# A nanobody at the strands and helix of a PemK/MazF toxin

An arginine reaches out from a β-strand of our target, a Pseudomonas type II toxin-antitoxin system toxin of the PemK/MazF family. Around it lie more strands, several loops and a helix, and against this surface sits a nanobody. Every structure and binding outcome here is computed, and none is measured.

Target: MAKRFIPLPAPGDIVWCKFPETVGTPGPKRRPCLILGVFDDDHRVRVCYGTSRKTGPEEIFSGEFVMDPQDDGFEISGLGPRTKFDLNNTFDLPFTDRWFHPHRATTLPVPPPKMGTLHPSFMQAIRKALGRE

Starting nanobody: QVQLVESGGGSAQPGGSLRLSCAVSGSSRHVPWIGWFRQAPGKQRELVARIITSFNVANYADSVKGRFTISRDNGWNTVYLQSNSLKPEDSAVYYCNVKTGRTADSPRYDYWGQGTQVTVSS

This is the structural model for those sequences.
């Protein structure tokens, strides 16, 4: 049986996710994913895909935004490298160890998958990404 | 699984207002995107406004910024488009749209209403 992570995260949290490559199967690689929504009634979260690959300015497309180490507020994200998030590439997943990976930078007995959070200053980048068609 | 019914369309004078409504039924889950599109005769369907529901963030086409406002009720059972300062070029069929998210078990689905006509006299 998959174990639930408790507590649920908040929108804007950044978590290690086994982001699926196909519906029904946890991804083989943990990824930084941004929490877009939290659904208490069935212990689920909505996440979007994050990657440190193809983050150059000419490689950022509709629905994508970037967090860069030089941006103010990057340090609370828990990210290392320049990372892009694809707001259109989402999954709603049970917040369990089947779909998420513990982050070991905590003193908790069962570390949660949370690595950091999105600084509010990035909200304008999100709004702009939603306007890119 | 998701049903959408638009209402509130009709005729308006230039500078007038209409409030469009979209009744959303058949789903118990929060959808990630809810929005309004429109299509005028001879033109492609275009985005007017949408909400990314998780952050409650609205985005607007440039042609309607400052004039139109998208909103919703607490339960996401109804989504509104308050359309102010109407112009003849706003005349179109307006469609409510919902995009579901992929889940552990299901792919994304895209749902459309039947549309409601908005006509602004020239």
């Amino acid at each position: 049986m998959a174990k639930r992570f408790i507590p649920l995260p908040a929108p804007g949290d950044i978590v290690w996710c086994k982001f699926p490559e196909t519906v029904g199967t946890p991804g083989p690689k943990r990824r930084p994913c941004l929490i877009l929504g939290v659904f208490d009634d069935d212990h689920r979260v909505r996440v979007c895909y994050g990657t440190s690959r193809k983050t150059g300015p000419e490689e950022i497309f509709s629905g994508e935004f970037v967090m860069d180490p030089q941006d103010d507020g990057f340090e609370i994200s828990g990210l290392g490298p320049r990372t892009k998030f694809d707001l259109n590439n989402t999954f709603d997943l049970p917040f369990t160890d089947r779909w998420f990976h513990p982050h070991r930078a905590t003193t908790l007995p069962v570390p949660p998958p949370k690595m950091g959070t999105l600084h509010p200053s990035f909200m304008q980048a999100i709004r702009k990404a939603l306007g890119r068609e | 699984q998701v049903q959408l019914v638009e209402s509130g369309g009709g005729s308006a004078q230039p500078g007038g207002s209409l409030r469009l409504s979209c009744a959303v039924s058949g789903s118990s889950r929060h959808v990630p995107w809810i929005g309004w599109f429109r299509q005028a005769p001879g033109k492609q369907r275009e985005l007017v406004a949408r909400i990314i529901t998780s952050f409650n963030v609205a985005n607007y086409a440039d042609s309607v910024k400052g004039r139109f406002t998208i909103s919703r009720d607490n339960g996401w059972n109804t989504v509104y488009l308050q359309s102010n300062s109407l112009k003849p070029e706003d005349s179109a069929v307006y469609y409510c749209n919902v995009k579901t998210g992929r889940t552990a078990d299901s792919p994304r689905y895209d749902y459309w209403g039947q549309g409601t006509q908005v006509t602004v006299s020239s």

Numbering runs sequentially along each chain, with no antibody scheme. All mutations are in the nanobody, and each mutant is compared with the baseline, the best design so far.

## CDR3 and the target's strands

Problem: Is R108P favourable or unfavourable for binding?

Solution: Neither; it is predicted to be neutral, and the baseline stays. R108 in CDR3 hydrogen-bonds to the backbone of target N88, whereas proline makes no lasting contact. That bond seems dispensable.

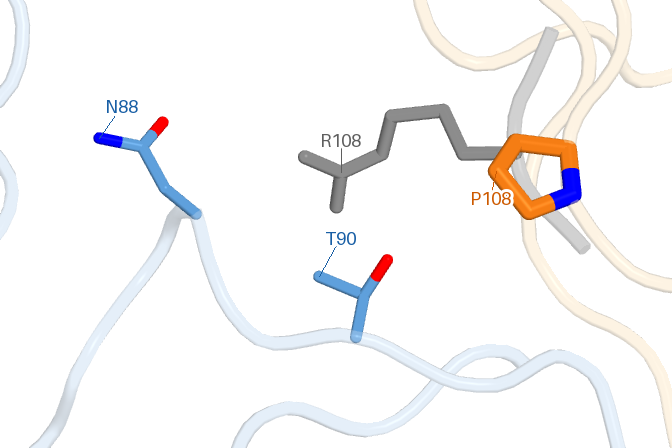
R108P near target N88 and T90, with the old side chain gray, the new one orange and target residues blue. Each close-up shows one of several predicted models, with close polar atoms joined by dashes; some don't hold up in repeat predictions, and the text doesn't count them.

Problem: After R102L, does the nanobody bind more or less avidly?

Solution: Less avidly, the prediction says, so R102 stays. This CDR3 arginine hydrogen-bonds to target N89 and the T90 backbone, rests against F91 and pairs backbone to backbone with D92. Leucine keeps F91 and pairs with the T90 and D92 backbones, but its side chain cannot hydrogen-bond. A bulky, branched hydrocarbon may fit this polar strand edge poorly.

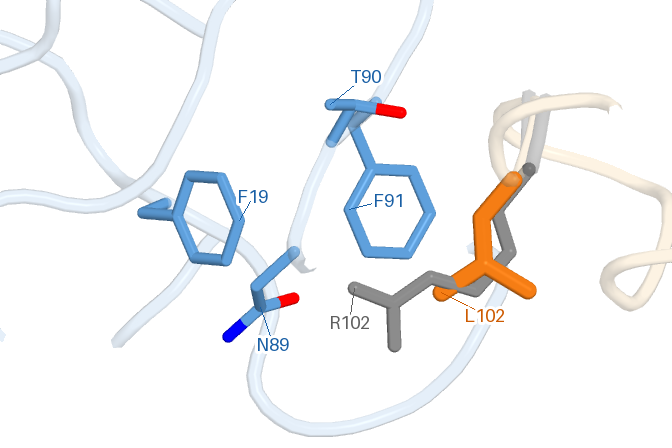
R102L beside target N89, T90 and F91.

Problem: Which binds more tightly, the S54T/G101R/R102P mutant or the baseline?

Solution: The baseline, by a large predicted margin. In it, CDR2's S54 hydrogen-bonds to the backbone of target L36 and G37, G101 grazes target T90, and R102 pairs with the strand. The mutant cannot be placed reliably on the target. Proline lacks a backbone NH and could disrupt the pairing, but no mutation is isolated.

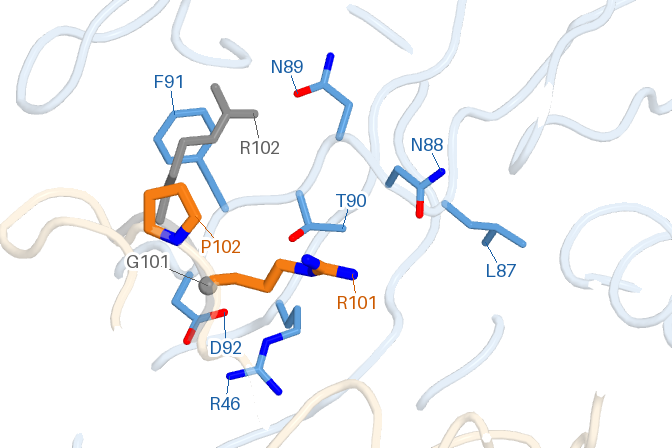
R102P and G101R near target R46 and the stretch from L87 to D92.

Problem: Is G101A tolerated without loss of affinity?

Solution: Yes, and predicted affinity even improves, making this the new baseline. Where glycine only grazes target T90, alanine nestles against D92. The methyl group plausibly fills a small gap and may also steady CDR3.

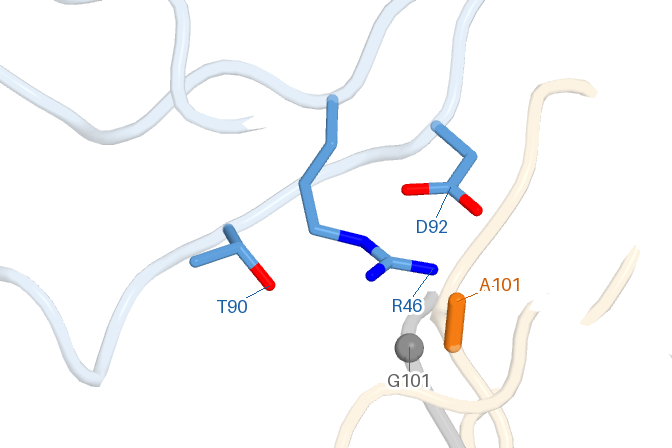
G101A among target R46, T90 and D92.

Problem: Does S106L raise, lower or preserve binding?

Solution: It preserves modelled binding and is not adopted. Serine and leucine alike only brush target V23, so the larger CDR3 side chain apparently finds little to bury. Elsewhere, nanobody V57 loses touch with target R127.

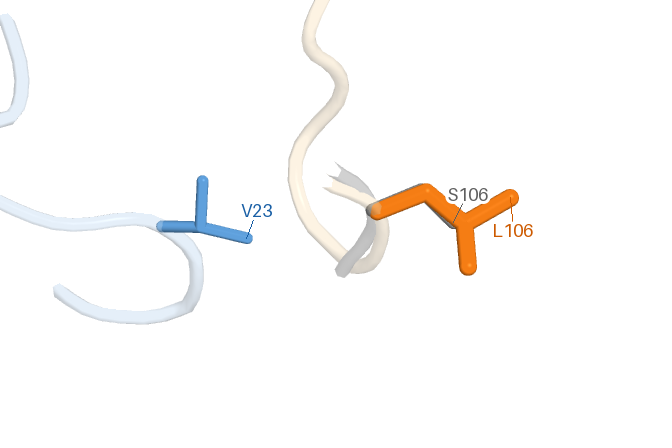
S106L near target V23.

Problem: Does T100L count as favourable or unfavourable?

Solution: Unfavourable in the prediction, so T100 stays. Neither residue holds a contact with the target, suggesting an indirect effect on CDR3's shape. Nanobody W33 gains contacts with target L87 and L130, but A101 leaves target D92 and nanobody N59 loses its hydrogen bond to the target L130 backbone.

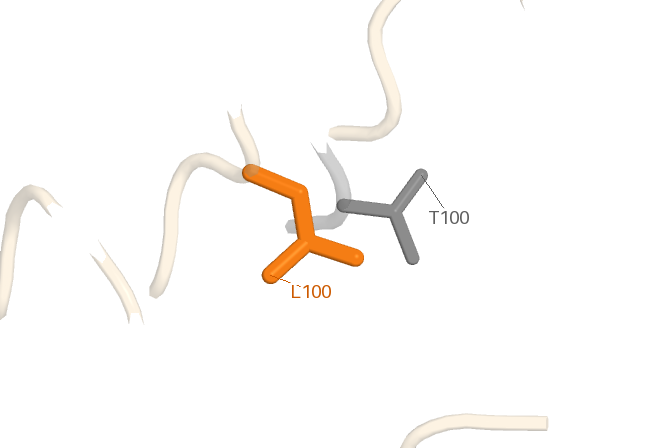
T100L, with no target residue close enough to draw.

## The CDR1 edge and the middle of CDR3

Problem: With H30W, does the nanobody hold on more or less avidly?

Solution: Less avidly, by the computation, and H30 remains. This CDR1 histidine lies against target F39 and hydrogen-bonds to D41. Tryptophan loses these contacts, keeping only the backbone bond to target R46, while nanobody R29 takes over F39. The larger ring probably suits this acidic edge less well.

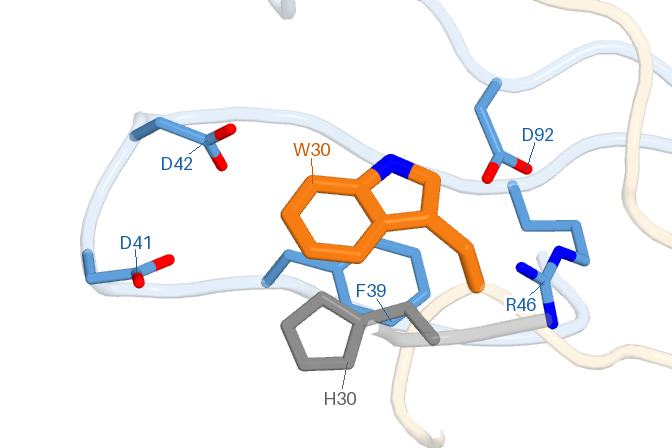
H30W near target F39, D41, D42, R46 and D92.

Problem: Compare the T103I mutant with the baseline: which binds more tightly?

Solution: The baseline is predicted to bind far more tightly. Threonine skims target V23, F91 and D92, while isoleucine presses against D92. Nanobody A101 loses D92 and N59 loses its bond to target L130, although W33, I52 and V57 gain hydrophobic contacts. Isoleucine may crowd this version of CDR3, but the contacts hardly explain so large a drop.

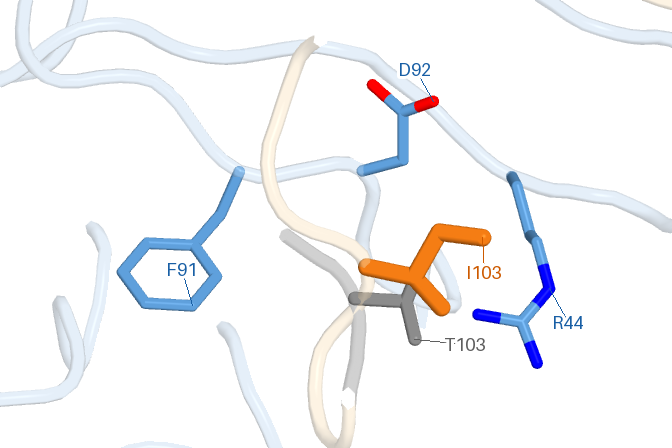
T103I near target R44, F91 and D92.

## Where the CDR loops share the site

Problem: Is P32N/S54G/S106Q tolerated without loss of affinity?

Solution: Yes, computed affinity improves, and the baseline takes all three mutations. In CDR1, N32 keeps proline's contact with target R46 and adds a hydrogen bond to the L87 backbone. G54 retreats from target L36, and Q106, like serine, only brushes target V23.

Nearby, nanobody R29 gains a salt bridge to target D42 and a backbone bond to R46, while H30 trades target F39 for a hydrogen bond to D92. The A101 contact with target D92 and the N59 bond to target L130 disappear, so losing them need not be harmful. A more polar CDR1 fit could explain the gain, but no single mutation can claim it.

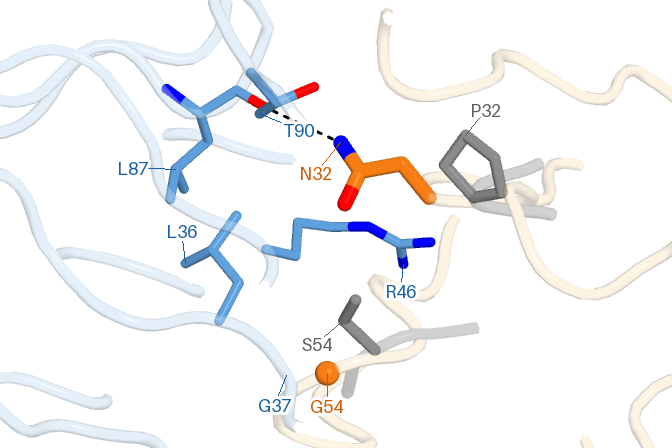
P32N and S54G near target L36, G37, R46, L87 and T90.

Problem: Consider R102G. Does it raise, lower or preserve binding?

Solution: It raises predicted binding and joins the baseline. Glycine gives up arginine's side-chain contacts with target N89, T90 and F91, yet keeps the backbone pairing with T90 and D92. Nanobody A101 now reaches target F91 and framework L47 meets target E133, though N32 leaves target R46.

The backbone pairing seems to be the essential part. Leucine, tried on an earlier baseline, may keep bulk without arginine's compensating bonds, whereas glycine may let the loop settle.

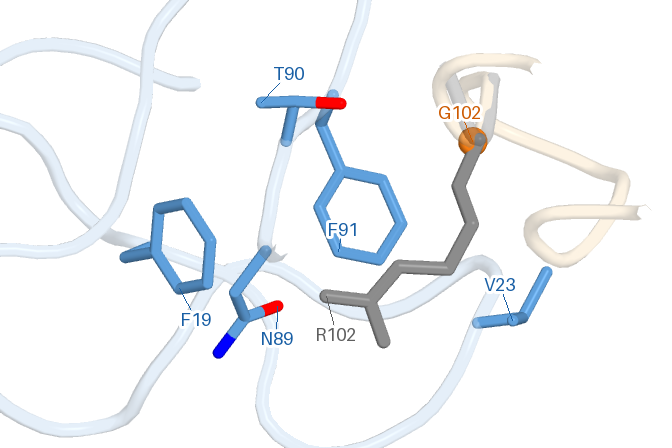
R102G near target F19, V23, N89, T90 and F91.

Problem: Is N32R/G54L/F55Y favourable or unfavourable for binding?

Solution: Strongly unfavourable in the model, so the baseline holds. R32 keeps the bond to target L87 and adds N88 and T90, while L54 spreads over target L36, G37 and F39. But F55 in CDR2 occupies a hydrophobic patch of target P11, G12, L34, L36, M123 and I126, and tyrosine retains only a hydrogen bond to the L36 backbone. Nanobody W33 also loses target G63 and L87. Leaving the patch is a plausible cause, though any of the mutations could drive it.

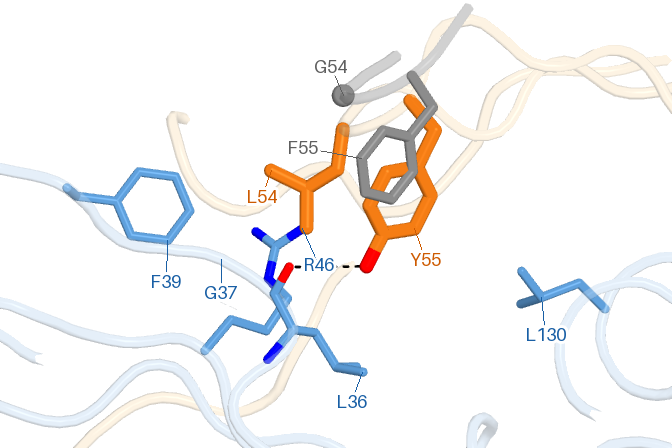
F55Y and G54L near target L36, G37, F39, R46 and L130, with the old binder laid onto the new pose.

## The CDR3 tip and the helix

Problem: On this baseline, does T103I make the nanobody bind more or less avidly?

Solution: Apparently neither; predicted binding is unchanged, and T103 stays. Isoleucine now skims target V23, F91 and D92 just as threonine does. Its earlier penalty evidently depends on context. Neighbouring G102 may give it room, though other positions differ too.

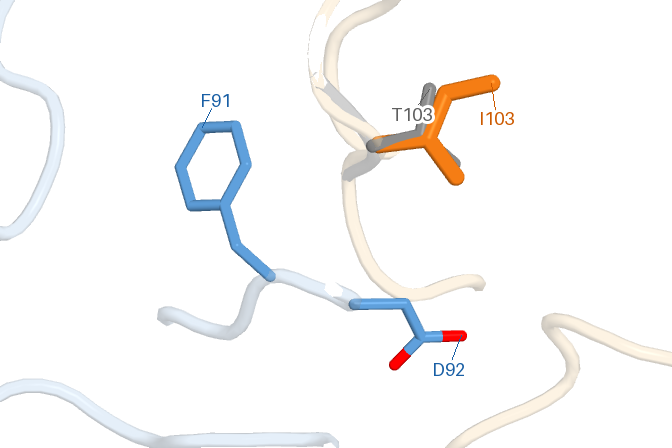
T103I beside target F91 and D92.

Problem: Which binds more tightly, the A104D mutant or the baseline?

Solution: Neither; they are computed to be equivalent, so A104 remains. Aspartate keeps alanine's backbone bond with target G24 and its contact with W99, adding P94 and a salt bridge to R44. The cost of stripping water from the charges may cancel the benefit.

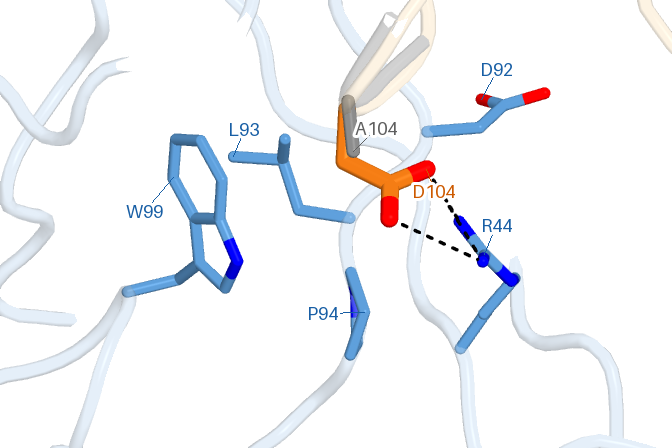
A104D near target R44, D92, L93, P94 and W99.

Problem: Is P107G tolerated without loss of affinity?

Solution: Yes, with expected affinity unchanged, and the baseline stands. Proline leans on target V23, which glycine scarcely reaches. Neither that contact nor the ring's rigidity seems to matter much.

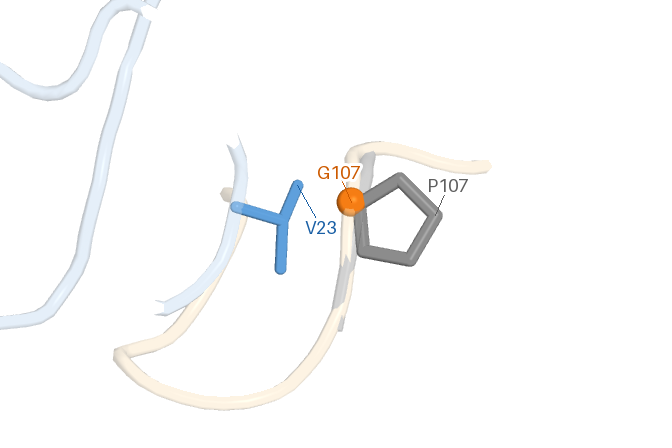
P107G beside target V23.

Problem: Consider V57Q. Does it raise, lower or preserve binding?

Solution: It preserves predicted binding and is not carried forward. Valine in CDR2 rests against R127 on the target helix. Glutamine also reaches target M123 and I126 and hydrogen-bonds to R127, but confining a flexible polar side chain may offset those gains.

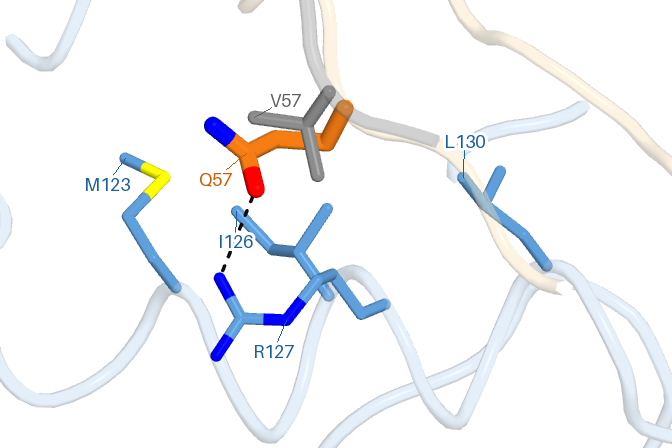
V57Q near target M123, I126, R127 and L130.

## What this target wants

The best design carries P32N, S54G, G101A, R102G and S106Q. Its modelled interface is confident, and it is predicted to bind far better than the start.

Final nanobody: QVQLVESGGGSAQPGGSLRLSCAVSGSSRHVNWIGWFRQAPGKQRELVARIITGFNVANYADSVKGRFTISRDNGWNTVYLQSNSLKPEDSAVYYCNVKTAGTADQPRYDYWGQGTQVTVSS

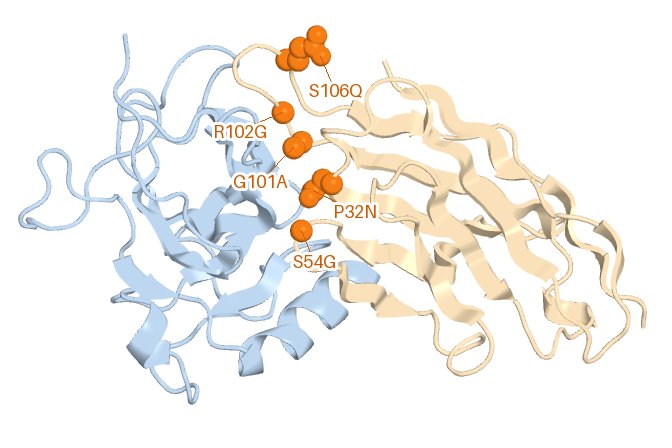
The whole final complex, with the target pale blue, the nanobody pale orange and side chains that differ from the start as orange spheres.

The predictions favor small residues where CDR3 meets the target strand: A101 against target R46, T90 and F91, and G102 pairing with the T90 and D92 backbones. In CDR1 they favor polar partners, with R29 facing target D41 and D42, H30 bonding to target D92, N32 bonding to target L87, and the loop's backbone holding target R46.

The favored design is hydrophobic toward the helix. F55 fills the patch around target L36 and M123, while W33 and I52 cover target L87 and L130, although none of these is tested alone. Nanobody R50 and N59 add hydrogen bonds to the helix backbone.

The predictions argue against tryptophan at nanobody position 30, leucine at 100 or 102, and the S54T/G101R/R102P and N32R/G54L/F55Y combinations. Isoleucine at 103 is neutral or very costly, depending on its surroundings. Positions 57, 104 and 106 to 108 tolerate the single mutations tried, but extra contacts at 57 and 104 bring no predicted gain.